Student: Which surface does the binder cover? The target is a Pseudovibrio protein annotated as phage tail assembly chaperone protein, E, or 41 or 14, possibly just one domain of it.

Target sequence: MSEKNKSVTLDLEFPISHDGREIKSLSFRRMKAKDSYVAEGEENELKAGFLLFASLAGVSIEVIEELDVSDLERIGEVIKPLLGKSGQKLTERKPARKKKRTSGAT

Starting minibinder: MKEIKELLKKLSEEEREDLLIEMRALRHYFFAIYGIKYLRKKEEGGNAKFDDEEFKEMMEELYEVMKELVLDVLEENN

Backbone model:
Amino acid sequence: MSEKNKSVTLDLEFPISHDGREIKSLSFRRMKAKDSYVAEGEENELKAGFLLFASLAGVSIEVIEELDVSDLERIGEVIKPLLGKSGQKLTERKPARKKKRTSGAT
Amino acid sequence: MKEIKELLKKLSEEEREDLLIEMRALRHYFFAIYGIKYLRKKEEGGNAKFDDEEFKEMMEELYEVMKELVLDVLEENN
């Protein structure tokens, strides 16, 4: 019946073309154990991290490598809560000042 | 001051293996975030430089989060 794993969809600010198709958004799912070893054997740490992003989005690493840097930064923000127990810890550690605007200002 | 490796020895092998899987992914995440910040600085003016203080702060945060994960599991089991 259903189920599901929650996912987060990111609408890219700068869509890309990959394999003749335009990609305008990416959807990331919660991390599973298999995602942690998709970079096995990879010695380049940045590429290893991009492999993690690609695994969560279900796309090839070439898609991640073609993204605008601002969209890569946004990926880092949106996937943080998806990283299992470590994602929860990362979210709890962030200083509250990251959220500067409070509602009610109009 | 205990090393994370010593703390991991207090867990069962299954718990340790599960945490090591998460820690490996966490390390990849932190290095990707750091690399993205480097790329962003490169766009801002072309004077992107490797900033030892930012790297050190990232590594300290990564280490601290890893330690907290292990301590949380130890506390729940005991």

Tutor: A mostly helical face. The binder's second helix runs across target residues from M31 to L90, and its third helix meets the stretch from K85 to R93. All structures and effects here are computed predictions of the interface, not measurements. Each step is compared with the template, the best design so far. Substituted residues are the binder's, and their partners are the target's.

Student: E22 hydrogen-bonds to the backbone of K85 and S86, R27 grazes E45, and E68 pairs with R93. True or false: E22G+R27E+E68Y strengthens predicted binding.

Tutor: False; it gets weaker. The binder cannot be placed reliably, so the new contacts are unknown. Losing polar anchors may matter, but no single substitution can be blamed.

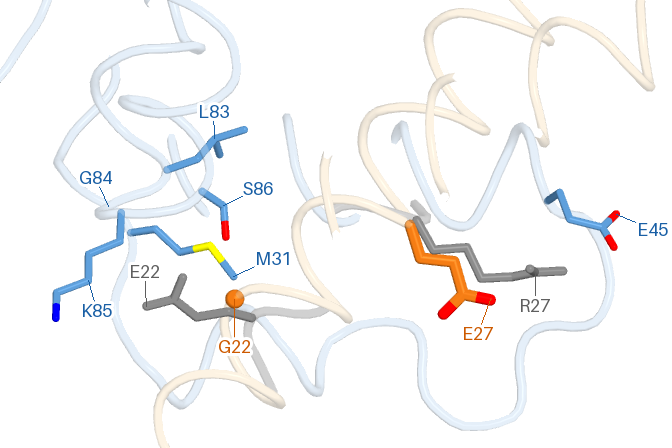
E22G and R27E near target E45, K85 and S86, with old side chains gray, new ones orange and target residues blue. Here and below, any dashes link polar atoms that lie close in one sampled model; the text follows the consensus of the predictions, so the two can differ.

Student: R40 forms a salt bridge with E73, while E43 sits near the similarly charged D68. Would the binder be expected to bind better or worse after R40T+E43M?

Tutor: Neither, it should be similar. T40 hydrogen-bonds to E73 and M43 meets V69. Relieving repulsion may offset the lost bridge. The template stays.

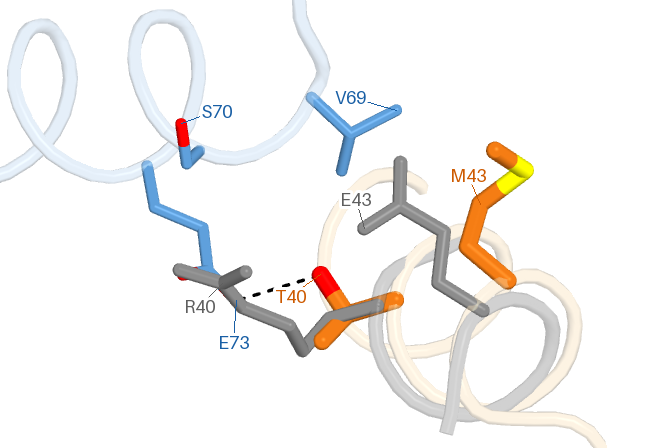
R40T and E43M with target V69, S70 and E73.

Student: H28 rests against A39 and A48, and V65 against R93. How would H28L+V65I change predicted engagement?

Tutor: It strengthens engagement, giving a new template. L28 additionally reaches L52, and I65 adds K89. Leucine plausibly suits that nonpolar patch better than histidine, though either substitution could be responsible.

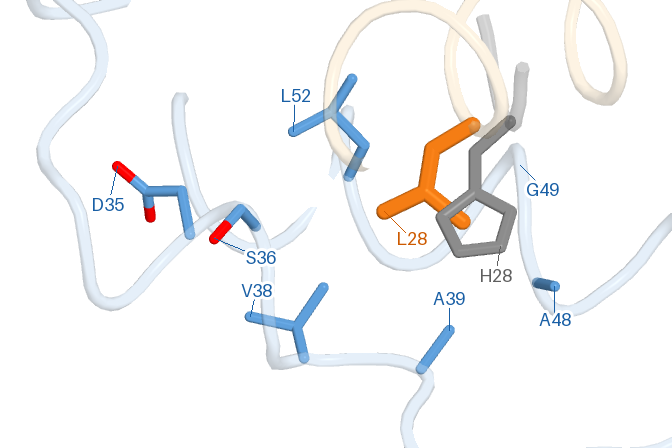
H28L among target A39, A48 and L52.

Student: E22 bonds to S86 and the neighboring backbone, and Y34 and Y38 both touch L46. Can you tell me whether E22Q+Y34D+Y38A damages the interface?

Tutor: No, predicted binding holds, and the template is unchanged. Q22 keeps the backbone bonds, while D34 and A38 let go of L46, suggesting those tyrosine contacts are dispensable.

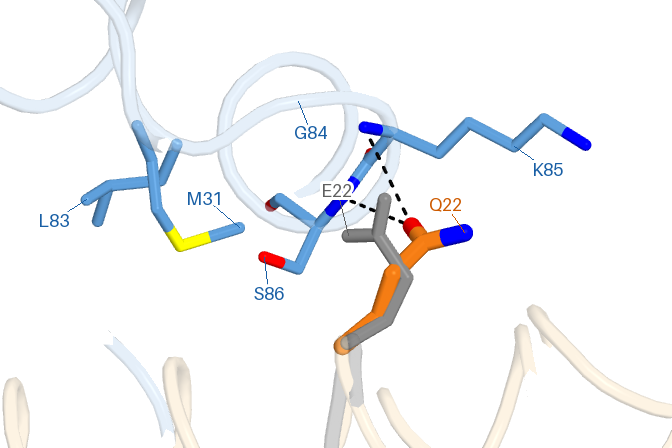
E22Q beside target G84, K85 and S86.

Student: L28 sits among A39, A48 and L52, Y38 touches L46, and E43 lies by D68 and V69. True or false: L28R+Y38R+E43D improves modelled binding.

Tutor: False; it weakens. R28 gains a salt bridge with E45 but loses L52, and neither R38 nor D43 keeps a lasting contact. The bridge may be a poor trade for nonpolar packing.

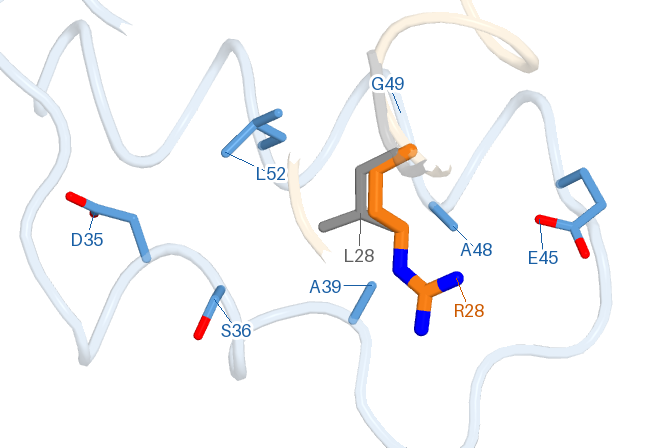
L28R with target A39, E45, A48 and L52.

Student: R24 hydrogen-bonds to Y37, E61 pairs with R93, and E68 with both K89 and R93. Is predicted binding better or worse after R24M+E61Y+E68W?

Tutor: Worse, apparently. M24 retains only S36, Y61 meets K94, and W68 leans on K89. Giving up the hydrogen bond and salt bridges together probably costs more than the new packing returns.

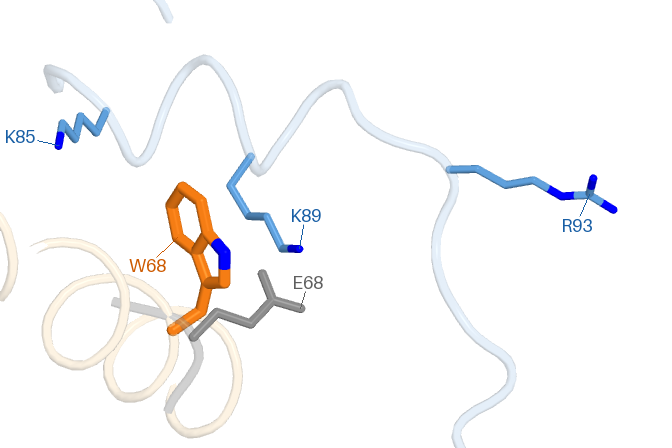
E68W near target K85, K89 and R93.

Student: A25 touches M31, Y34 touches L46, and F55 has no regular partner. What does A25G+Y34L+F55Y do to computed engagement?

Tutor: It strengthens it, and all three carry forward. G25 only skims the target, L34 keeps L46, and Y55 hydrogen-bonds to E45. The added hydroxyl may help, and glycine may let the helix settle closer.

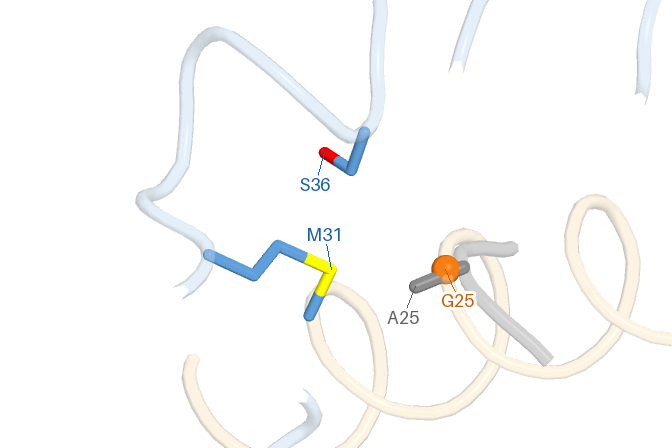
A25G beside target M31 and S36.

Student: Y29 hydrogen-bonds to the G76 backbone and nestles among I79, K80, L83 and L90. Does Y29S damage the interface?

Tutor: Yes, predicted binding suffers greatly, and no dependable bound arrangement emerges. Serine keeps a hydroxyl but is presumably too short to fill that pocket or reach the backbone.

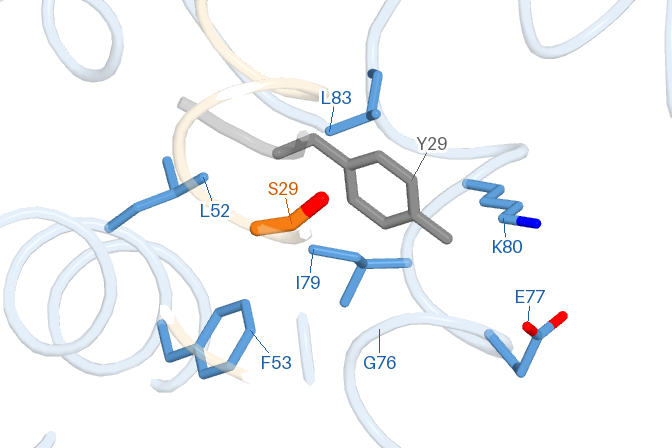
Y29S with target G76, I79, K80 and L83.

Student: G25 brushes M31, S36 and L52, and F30 lies against L90. True or false: G25A+F30S strengthens predicted binding.

Tutor: False; it gets weaker. A25 regains M31, but S30 leaves L90. Uncovering that leucine may be the cost, or the restored methyl may hold the helix away.

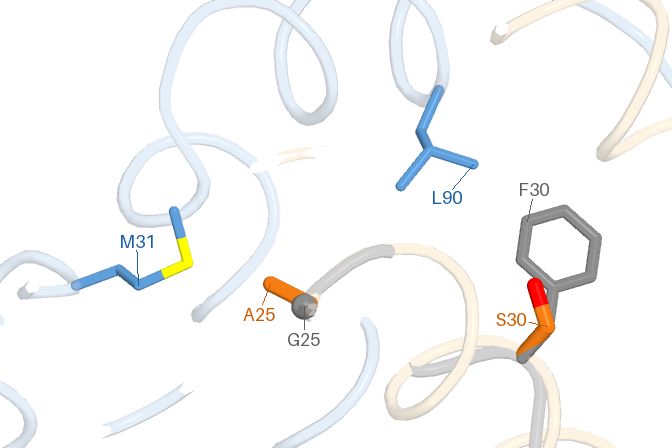
G25A and F30S with target M31 and L90.

Student: The template's Y29 still occupies its pocket by G76, I79 and L83. Would Y29T make predicted binding better or worse?

Tutor: Much worse, again without a trustworthy placement. Threonine's extra methyl apparently cannot replace the ring's bulk and reach.

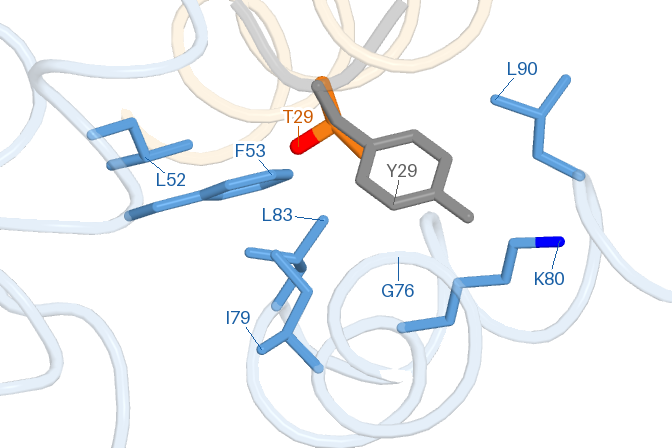
Y29T amid target G76, I79, L83 and L90.

Student: E22 bonds to the K85 and S86 backbone, F31 touches E45, and A32 meets G49, F50 and F53. How would E22Q+F31G+A32G change modelled engagement?

Tutor: It strengthens engagement and becomes the template. Q22 preserves the backbone bonds, both glycines skim the surface around G49, and the binder's Y55 now rests against E45. Glycine usually destabilizes helices, but here it may permit a closer approach. Individual contributions remain unresolved.

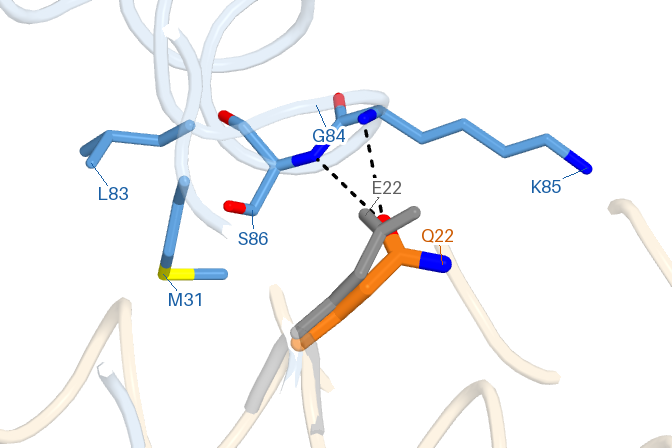
E22Q next to target G84, K85 and S86.

Student: F30 contacts L90, and K67 has no consistent partner. Would F30M+K67I harm the interface?

Tutor: Yes, predicted binding suffers. M30 only grazes L90, I67 finds no partner, and the binder's L26 also loses L90. Flexible methionine may cover that leucine less well than phenylalanine.

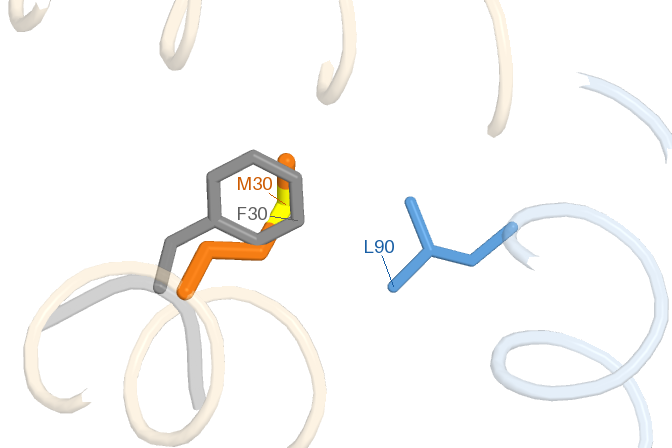
F30M beside target L90.

Student: I36 fits against F53, L72 and E73. True or false: I36F strengthens computed binding.

Tutor: False; it weakens. F36 keeps L72 and E73 but loses F53. The site seems to fit a compact, branched side chain better than a broad ring.

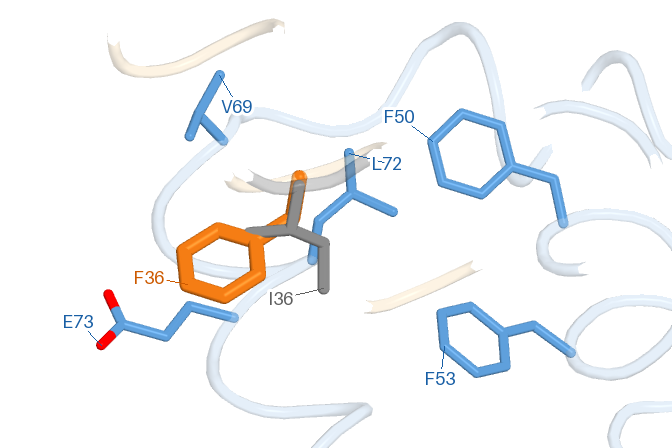
I36F among target F53, L72 and E73.

Student: E61 now makes only glancing contact with R93. Is binding expected to be better or worse after E61I?

Tutor: Better, so it joins the template. I61 lies against R93 and the binder's I65 gains S86, although its E68 loses the bridge to R93. Arginine's hydrocarbon stem probably offers isoleucine a useful surface.

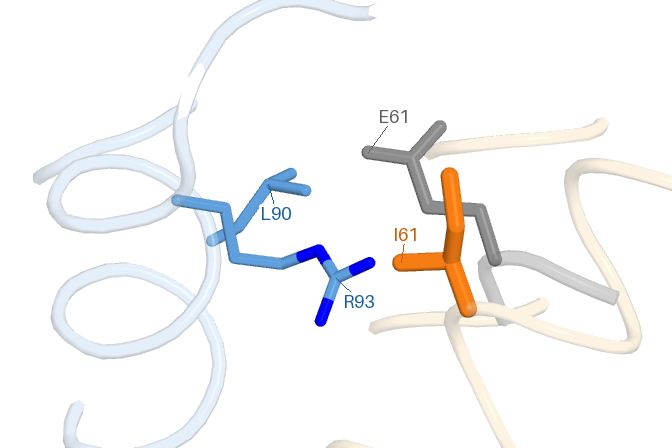
E61I near target L90 and R93.

Student: E43 is close to D68, and L69 touches K85, S86 and K89. How would E43L+L69T alter predicted engagement?

Tutor: It weakens it. L43 meets V69 and T69 hydrogen-bonds to S86, but position 69 loses both lysines. Methionine at 43 was tolerated earlier, so I suspect the shorter threonine, without proof.

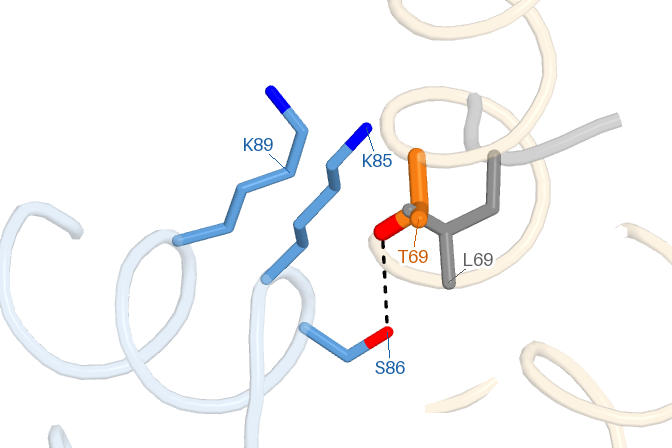
L69T with target K85, S86 and K89.

Student: L28 contacts S36, A48 and L52, F30 covers L90, and I65 touches S86, K89, L90 and R93. Does L28M+F30W+I65L damage the interface?

Tutor: Yes, predicted binding suffers severely. M28 loses A48 and L65 loses S86 and L90, while W30 still meets L90. All remain hydrophobic, so shape probably matters, though these contact changes hardly explain so large a drop.

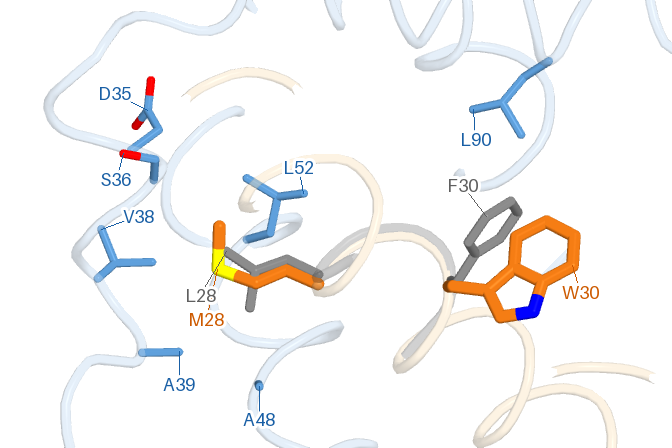
L28M and F30W with target S36, A48, L52 and L90.

Student: Which design comes out best overall?

Tutor: The template carrying E22Q+A25G+H28L+F31G+A32G+Y34L+F55Y+E61I+V65I. It is predicted to bind far better than the start, with a confidently modelled interface.

Final sequence: MKEIKELLKKLSEEEREDLLIQMRGLRLYFGGILGIKYLRKKEEGGNAKFDDEEYKEMMEILYEIMKELVLDVLEENN

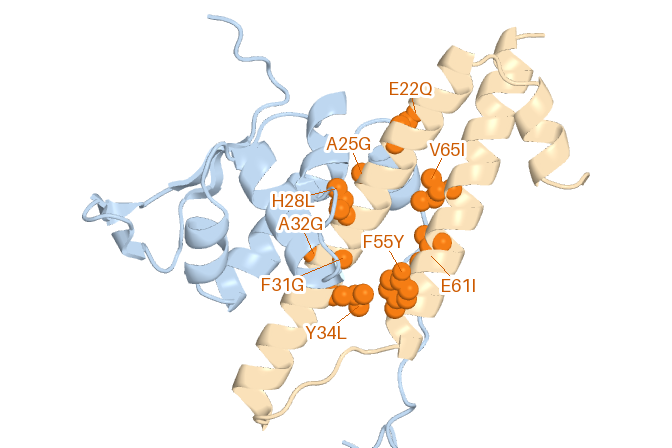
The whole final complex, with the target pale blue, the binder pale orange and side chains that differ from the start as orange spheres.

Student: What does this target want from a binder?

Tutor: The predictions favor a nonpolar core with closely fitted shapes. Single substitutions give the clearest evidence: tyrosine at binder position 29, filling the pocket and bonding to the target's G76 backbone, isoleucine at 36 against F53 and L72, and isoleucine at 61 along R93.

Combined substitutions suggest leucine at 28 by L52, phenylalanine at 30 over L90, and I65 and L69 along the target's K85 to R93 stretch. They also support glycines at 25, 31 and 32, tyrosine at 55 facing E45, and glutamine or glutamate at 22 for backbone hydrogen bonds.

The predictions argue against small polar residues at 29 and a phenylalanine ring at 36. More tentatively, avoid arginine at 28, replacing F30, or trading E68 for an aromatic residue. An added salt bridge or hydrogen bond may not repay the packing it displaces.